Side-chain swaps in a minibinder against an archaeal HEAT-repeat protein

Target sequence, HEAT repeats from an unclassified Candidatus Methanoperedenaceae: MRNYAALKLGQSRSERASDTLLRQLEVEEDPEVKSHIAFALGALHEVRAVKKLLLLLSDEDPLVRKYAAIALGNIGERGVAERLIRTLETDPNTSVRVYAAIALGKLGGSRAFKALICAMQEDCEEEVRNIAKKAAGLKKEGLPW

Starting sequence of the 76-residue minibinder: DERLARIFREILERLSGIPLTRPDAIVLARAFADIIERAASLSPEELEELAEEIVEELEERHRRRRRRERRRRRRR

The site is a mostly helical surface with a nonpolar center, formed by target Ala17, Leu21, Ile37, Ala40 and Leu44. Around it lie polar target residues, including Arg13, Ser14, Thr20, Arg23 and His45. The binder's second helix lies across this surface, while its first helix meets target Glu32, Val33 and His36. All structures and effects on binding described here come from computation, not from measurement. Each candidate is made from, and compared with, the parent sequence, meaning the best design up to that point.

(1) F8Y+R9L+E37Q is predicted to weaken binding greatly. In the parent's first helix, Phe8 rests against target Val33 and His36, and Arg9 forms a salt bridge with target Glu32. In its second helix, Glu37 hydrogen-bonds to target Thr20 and pairs with target Arg23. The candidate has no reliably modelled position on the target, so its contacts are unknown. The swaps remove the charges behind both salt bridges and add a hydroxyl to a packed ring. Any of these could be costly, and their effects cannot be separated here.

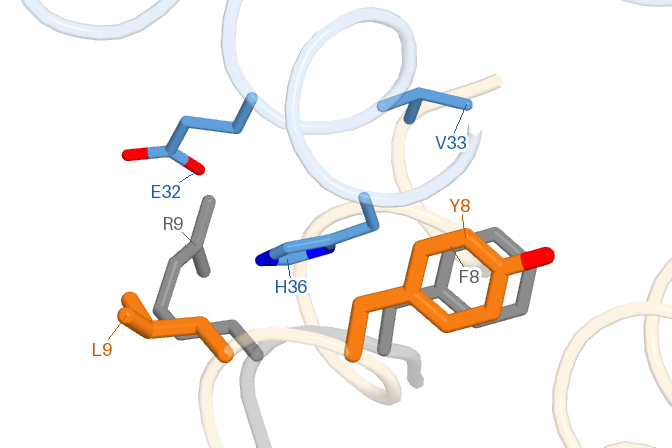
F8Y and R9L near target Glu32, Val33 and His36, with old side chains in gray, new ones in orange and target residues in blue. In every panel, a dashed line is a polar contact in that particular model; a bond that most other predictions lack is treated as absent in the text.

(2) E49A is computed to be favorable. Binder position 49 lies in the third helix, and neither glutamate nor alanine keeps up a contact with the target, so the interface does not explain the gain. Alanine generally suits helices, and the swap may help the binder hold its fold, although this is only an inference. E49A is carried forward into the parent sequence.

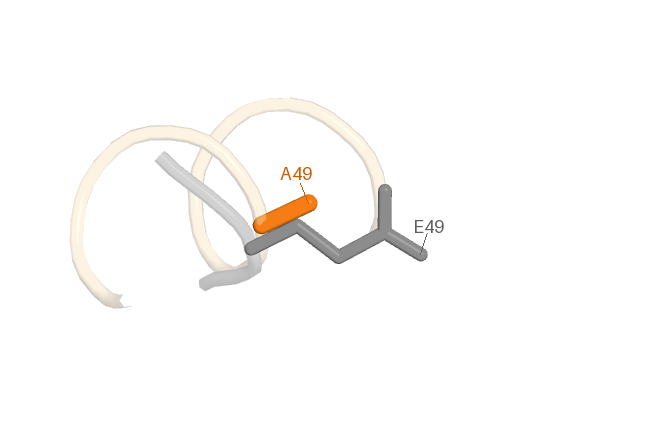
E49A, with no target residue near enough to be drawn.

(3) With A29G, predicted binding is weaker. Binder Ala29, in the second helix, sets its methyl group against target Ala40 and Leu44. Glycine only grazes these residues and target Leu21 and Ala43. New contacts appear nearby, from binder Ala25 to target Ala43 and from binder Phe32 to target Ala40, but do not make up the difference. The methyl group probably fills a small nonpolar hollow, and glycine may also loosen the helix.

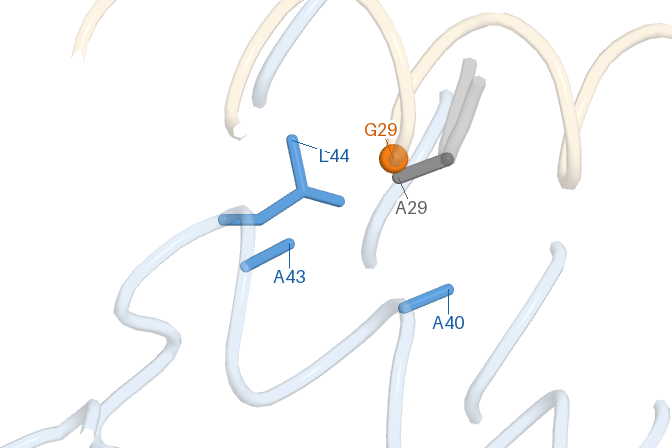
A29G beside target Ala40, Ala43 and Leu44.

(4) E37I is computed to be strongly unfavorable. Isoleucine still lies against target Thr20, as binder Glu37 does, but it can neither hydrogen-bond to that residue nor form the salt bridge with target Arg23. Because packing survives while the polar interactions disappear, the carboxylate seems to be what this part of the second helix needs. That reading also fits candidate 1, which lacks the same charge.

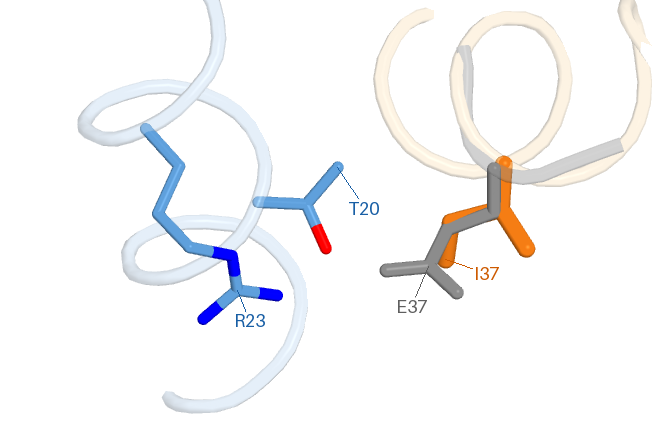
E37I with target Thr20 and Arg23.

(5) For I36L, predicted binding is much weaker. In the binder's second helix, Ile36 fits against target Thr20, Gln24 and Ile37. Leucine retains the latter two partners but loses Thr20. The side chains are equal in size and similarly nonpolar, but isoleucine branches closer to the backbone. The result suggests that this surface is sensitive to shape, so that even a conservative swap can spoil the fit.

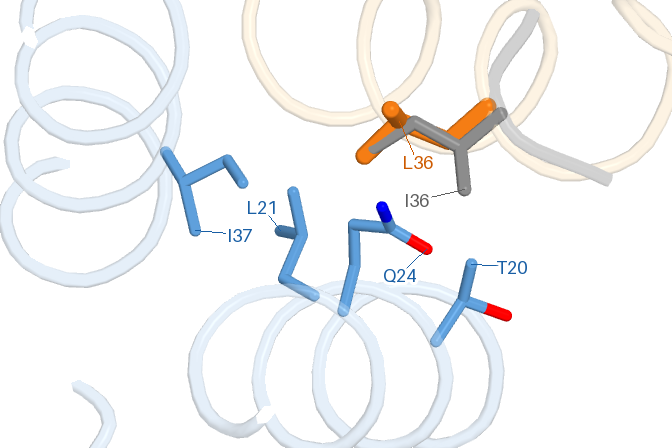
I36L among target Thr20, Leu21, Gln24 and Ile37.

(6) I26L is predicted to weaken binding sharply. Binder Ile26, in the second helix, makes only light contact with target Ser14, Ala43 and Leu44. Leucine settles more firmly on target Leu44, but one helical turn away, binder Arg30 stops packing against target Arg13. The altered branching may shift how the helix sits, although these modest contact changes do not fully explain so large a loss.

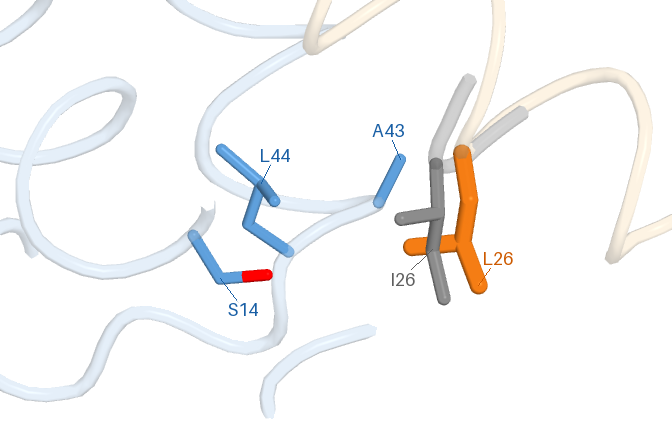
I26L near target Ser14, Ala43 and Leu44.

(7) The swap R30Y is computed to be highly unfavorable. Binder Arg30, in the second helix, brings its positive charge close to that of target Arg13, yet it also packs against that residue and hydrogen-bonds to target Ser14. Tyrosine instead lies against target Ser14, Ala17 and Leu44, and binder Ala25 gains a contact with target Phe39. The like-charge pairing is gone, but so are the hydrogen bond and the Arg13 packing. Relieving the repulsion with a bulky ring apparently costs more than it returns.

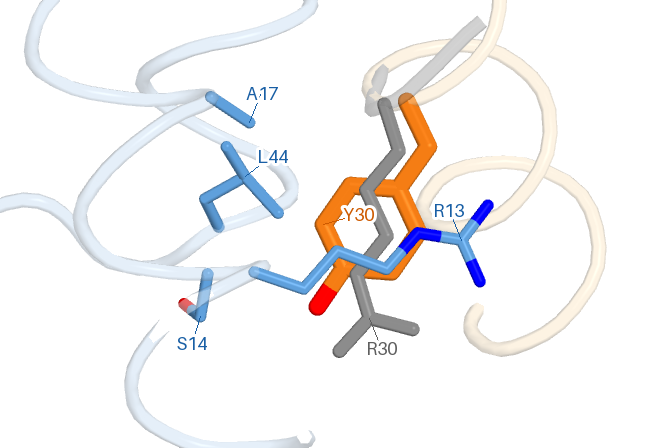
R30Y with target Arg13, Ser14, Ala17 and Leu44.

(8) Predicted binding is far weaker with A29L. Whereas binder Ala29 sits snugly against target Ala40 and Leu44, the leucine candidate cannot be placed on the target with confidence. A likely reason is that the helices approach too closely here to admit a larger side chain. Together with candidate 3, this points to a narrow size preference, with glycine too small and leucine too large.

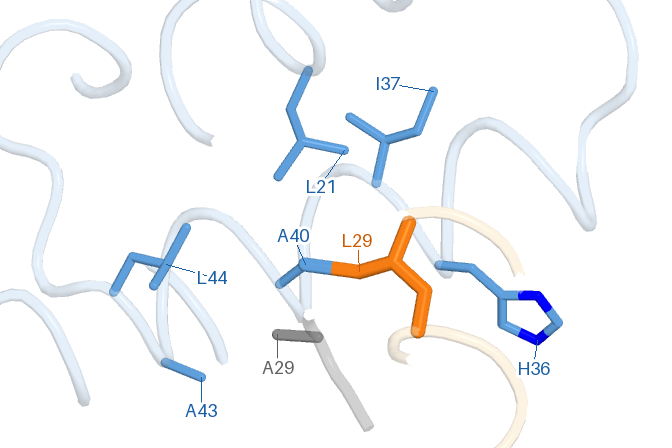
A29L among target Leu21, His36, Ile37, Ala40, Ala43 and Leu44.

(9) R30E is predicted to strengthen binding. Binder Glu30 replaces the like-charge pairing with a salt bridge to target Arg13. It keeps a hydrogen bond to target Ser14, also bonds to that residue's backbone, and lies against target Arg13, Ser14 and Ala17. Unlike tyrosine, glutamate removes the repulsion while still serving the polar groups at this edge of the site, which plausibly accounts for the gain. R30E joins E49A in the parent sequence.

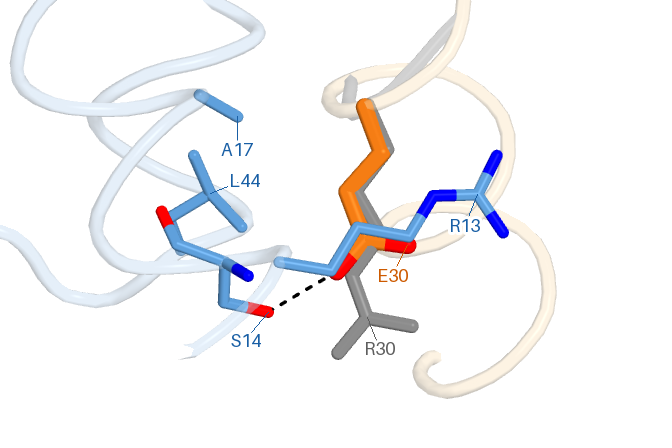
R30E with target Arg13, Ser14, Ala17 and Leu44.

(10) L20Y is computed to be unfavorable. Binder Leu20 lies in the loop between the first two helices and only brushes target Trp145. Tyrosine brushes target Phe39 as well, but packs firmly against neither ring. These faint contacts offer no clear explanation for the loss. Leucine may simply suit the binder's own loop better.

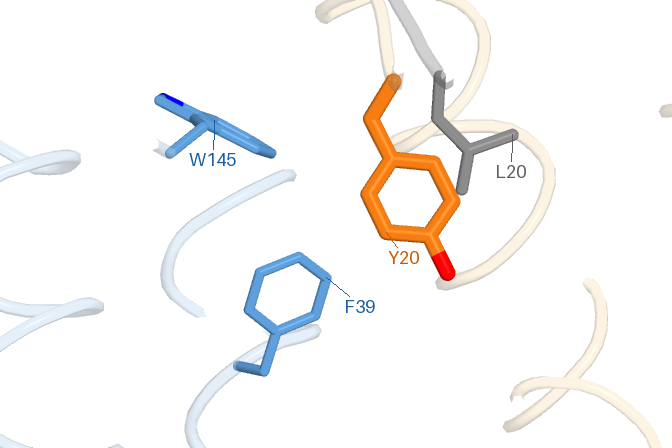
L20Y near target Phe39 and Trp145.

(11) E30K is predicted to weaken binding. Lysine at binder position 30 rests against target Ser14 and Leu44, but lacks glutamate's salt bridge to target Arg13 and its hydrogen bonding to Ser14. It also returns a positive charge to this part of the second helix. Across arginine, tyrosine, glutamate and lysine, the simplest reading is that the position benefits from both hydrogen bonding to Ser14 and a charge opposite to that of Arg13.

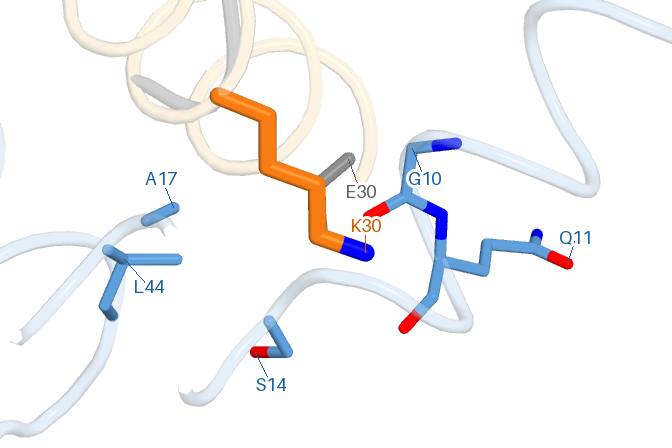
E30K, with the old binder laid onto the new pose, near target Gly10, Gln11, Ser14, Ala17 and Leu44.

(12) R22Q leaves predicted binding about the same. Near the start of the binder's second helix, Arg22 hydrogen-bonds to the backbone of target Ala43 and to target His45, and also leans on that histidine. Glutamine reproduces these interactions with a neutral amide, which suggests that hydrogen bonding matters more here than positive charge. The parent sequence keeps Arg22.

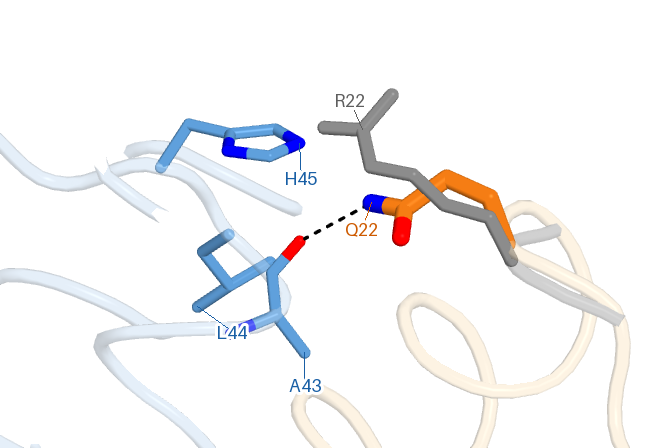
R22Q beside target Ala43, Leu44 and His45.

(13) With R9Y, predicted binding is weaker. In the parent's first helix, Arg9 lies along target Glu32 and forms a salt bridge with it. Tyrosine makes only glancing contact with target Glu32 and His36, and binder Ala5 also loses its contact with that glutamate. A long, positive side chain probably helps hold the first helix against this acidic spot in a way that a neutral ring cannot.

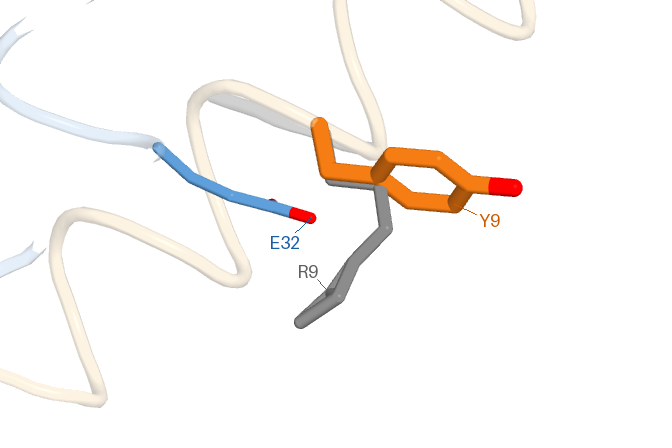
R9Y beside target Glu32.

(14) R9H+R22Y+F32N is computed to be strongly unfavorable. In the parent sequence, Arg9 pairs with target Glu32, Arg22 hydrogen-bonds to target Ala43 and His45, and Phe32 rests on target His36. No dependable bound arrangement emerges for the candidate. Histidine is shorter than arginine and mostly neutral, tyrosine puts a rigid ring in place of a flexible chain, and asparagine removes an aromatic surface. Each could contribute, but none is tested alone.

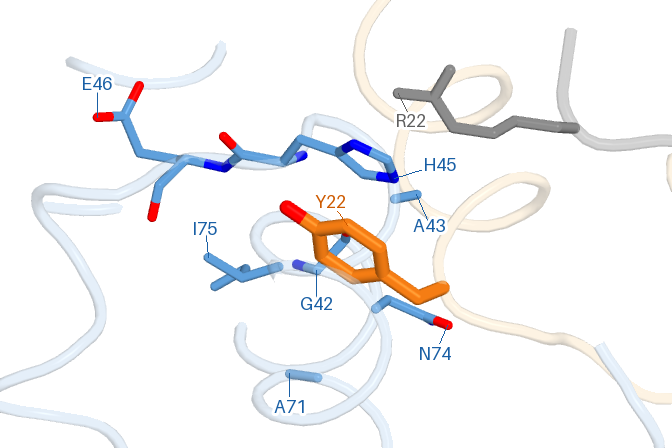
R22Y, with the candidate laid onto the earlier design's pose, near target residues including Gly42, Ala43, His45 and Glu46.

(15) A29E is predicted to weaken binding severely. Binder Ala29 faces the nonpolar side chains of target Ala40 and Leu44, and with glutamate in its place the modelled position of the binder becomes uncertain. Glutamate probably crowds the space, as leucine seems to, and would also bury a charge among nonpolar groups. Alanine thus fares better than the smaller, larger and charged alternatives tried.

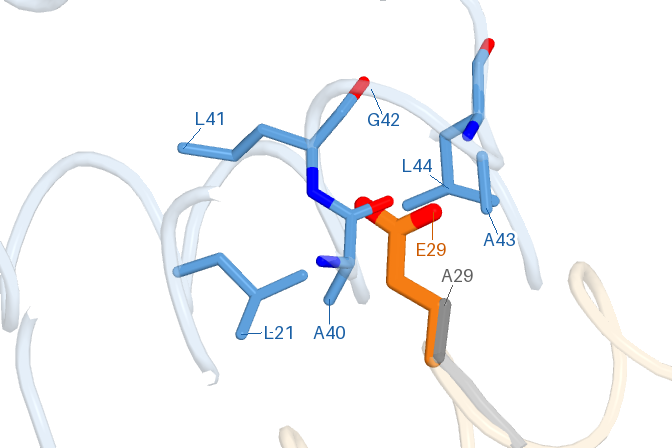
A29E, with the candidate laid onto the earlier design's pose, near target residues including Leu21, Ala40, Ala43 and Leu44.

(16) For A5R+A25Q+A39L, predicted binding is stronger. In the binder's first helix, Arg5 keeps alanine's contact with target Glu32 and reaches target Asp30 to form a salt bridge. In the second helix, Gln25 lies against target Phe39, whereas Ala25 rests on target Trp145. Binder position 39 has no lasting target contact as either alanine or leucine. Elsewhere, binder Arg9 loses its packing on target Glu32 but keeps the salt bridge, and binder Phe32 no longer packs against target His36. The new charge pair is a plausible source of the gain, but no single swap can be credited. All three are carried forward.

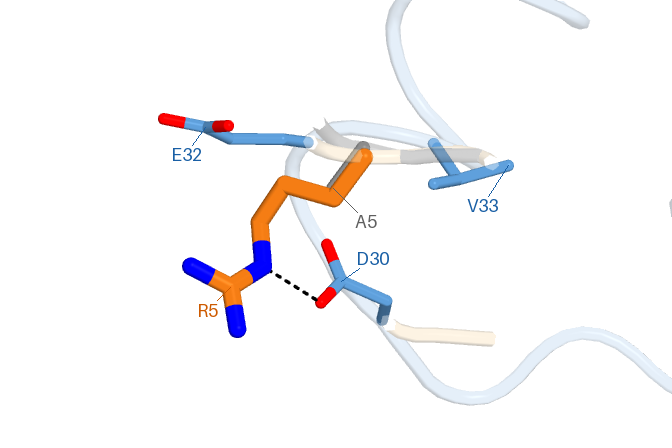
A5R with target Asp30, Glu32 and Val33.

The best design overall is candidate 16, which carries A5R+A25Q+R30E+A39L+E49A. Its predicted binding is much stronger than that of the starting design, and its interface is modelled with confidence.

Final sequence: DERLRRIFREILERLSGIPLTRPDQIVLAEAFADIIERLASLSPEELEALAEEIVEELEERHRRRRRRERRRRRRR

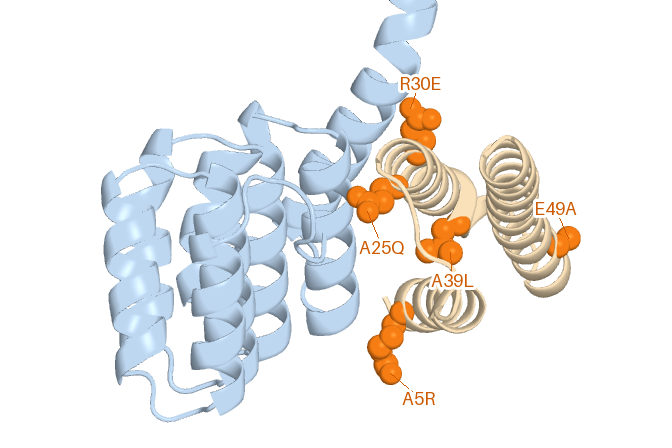
The whole final complex, with the target in pale blue, the binder in pale orange and the side chains that differ from the start as orange spheres.

Against this target, the predictions favor a second helix with a closely fitted nonpolar center. Binder position 29 does best as alanine, facing target Ala40 and Leu44. Isoleucine is preferred to leucine both at position 26, beside target Leu44, and at position 36, against target Thr20, Gln24 and Ile37. Binder Ala33 extends this surface, and binder Leu4, Phe8 and Leu12 cover target Val33 and His36, although none of these positions is tested alone.

Around that center, the predictions favor complementary charges and hydrogen bonds. Binder Glu30 serves target Arg13 and Ser14, binder Glu37 serves target Arg23 and Thr20, and binder Arg9 pairs with target Glu32. Binder position 22 accepts arginine or glutamine for bonding to target His45 and the Ala43 backbone. Binder Arg5, facing target Asp30, is favored as part of a set with Gln25 and Leu39, and Ala49 helps without a steady target contact. The swaps to avoid, by the same predictions, are those that change the size of binder residue 29, move the branch at 26 or 36, put tyrosine at 20, or give up the charge pairs at 9, 30 and 37.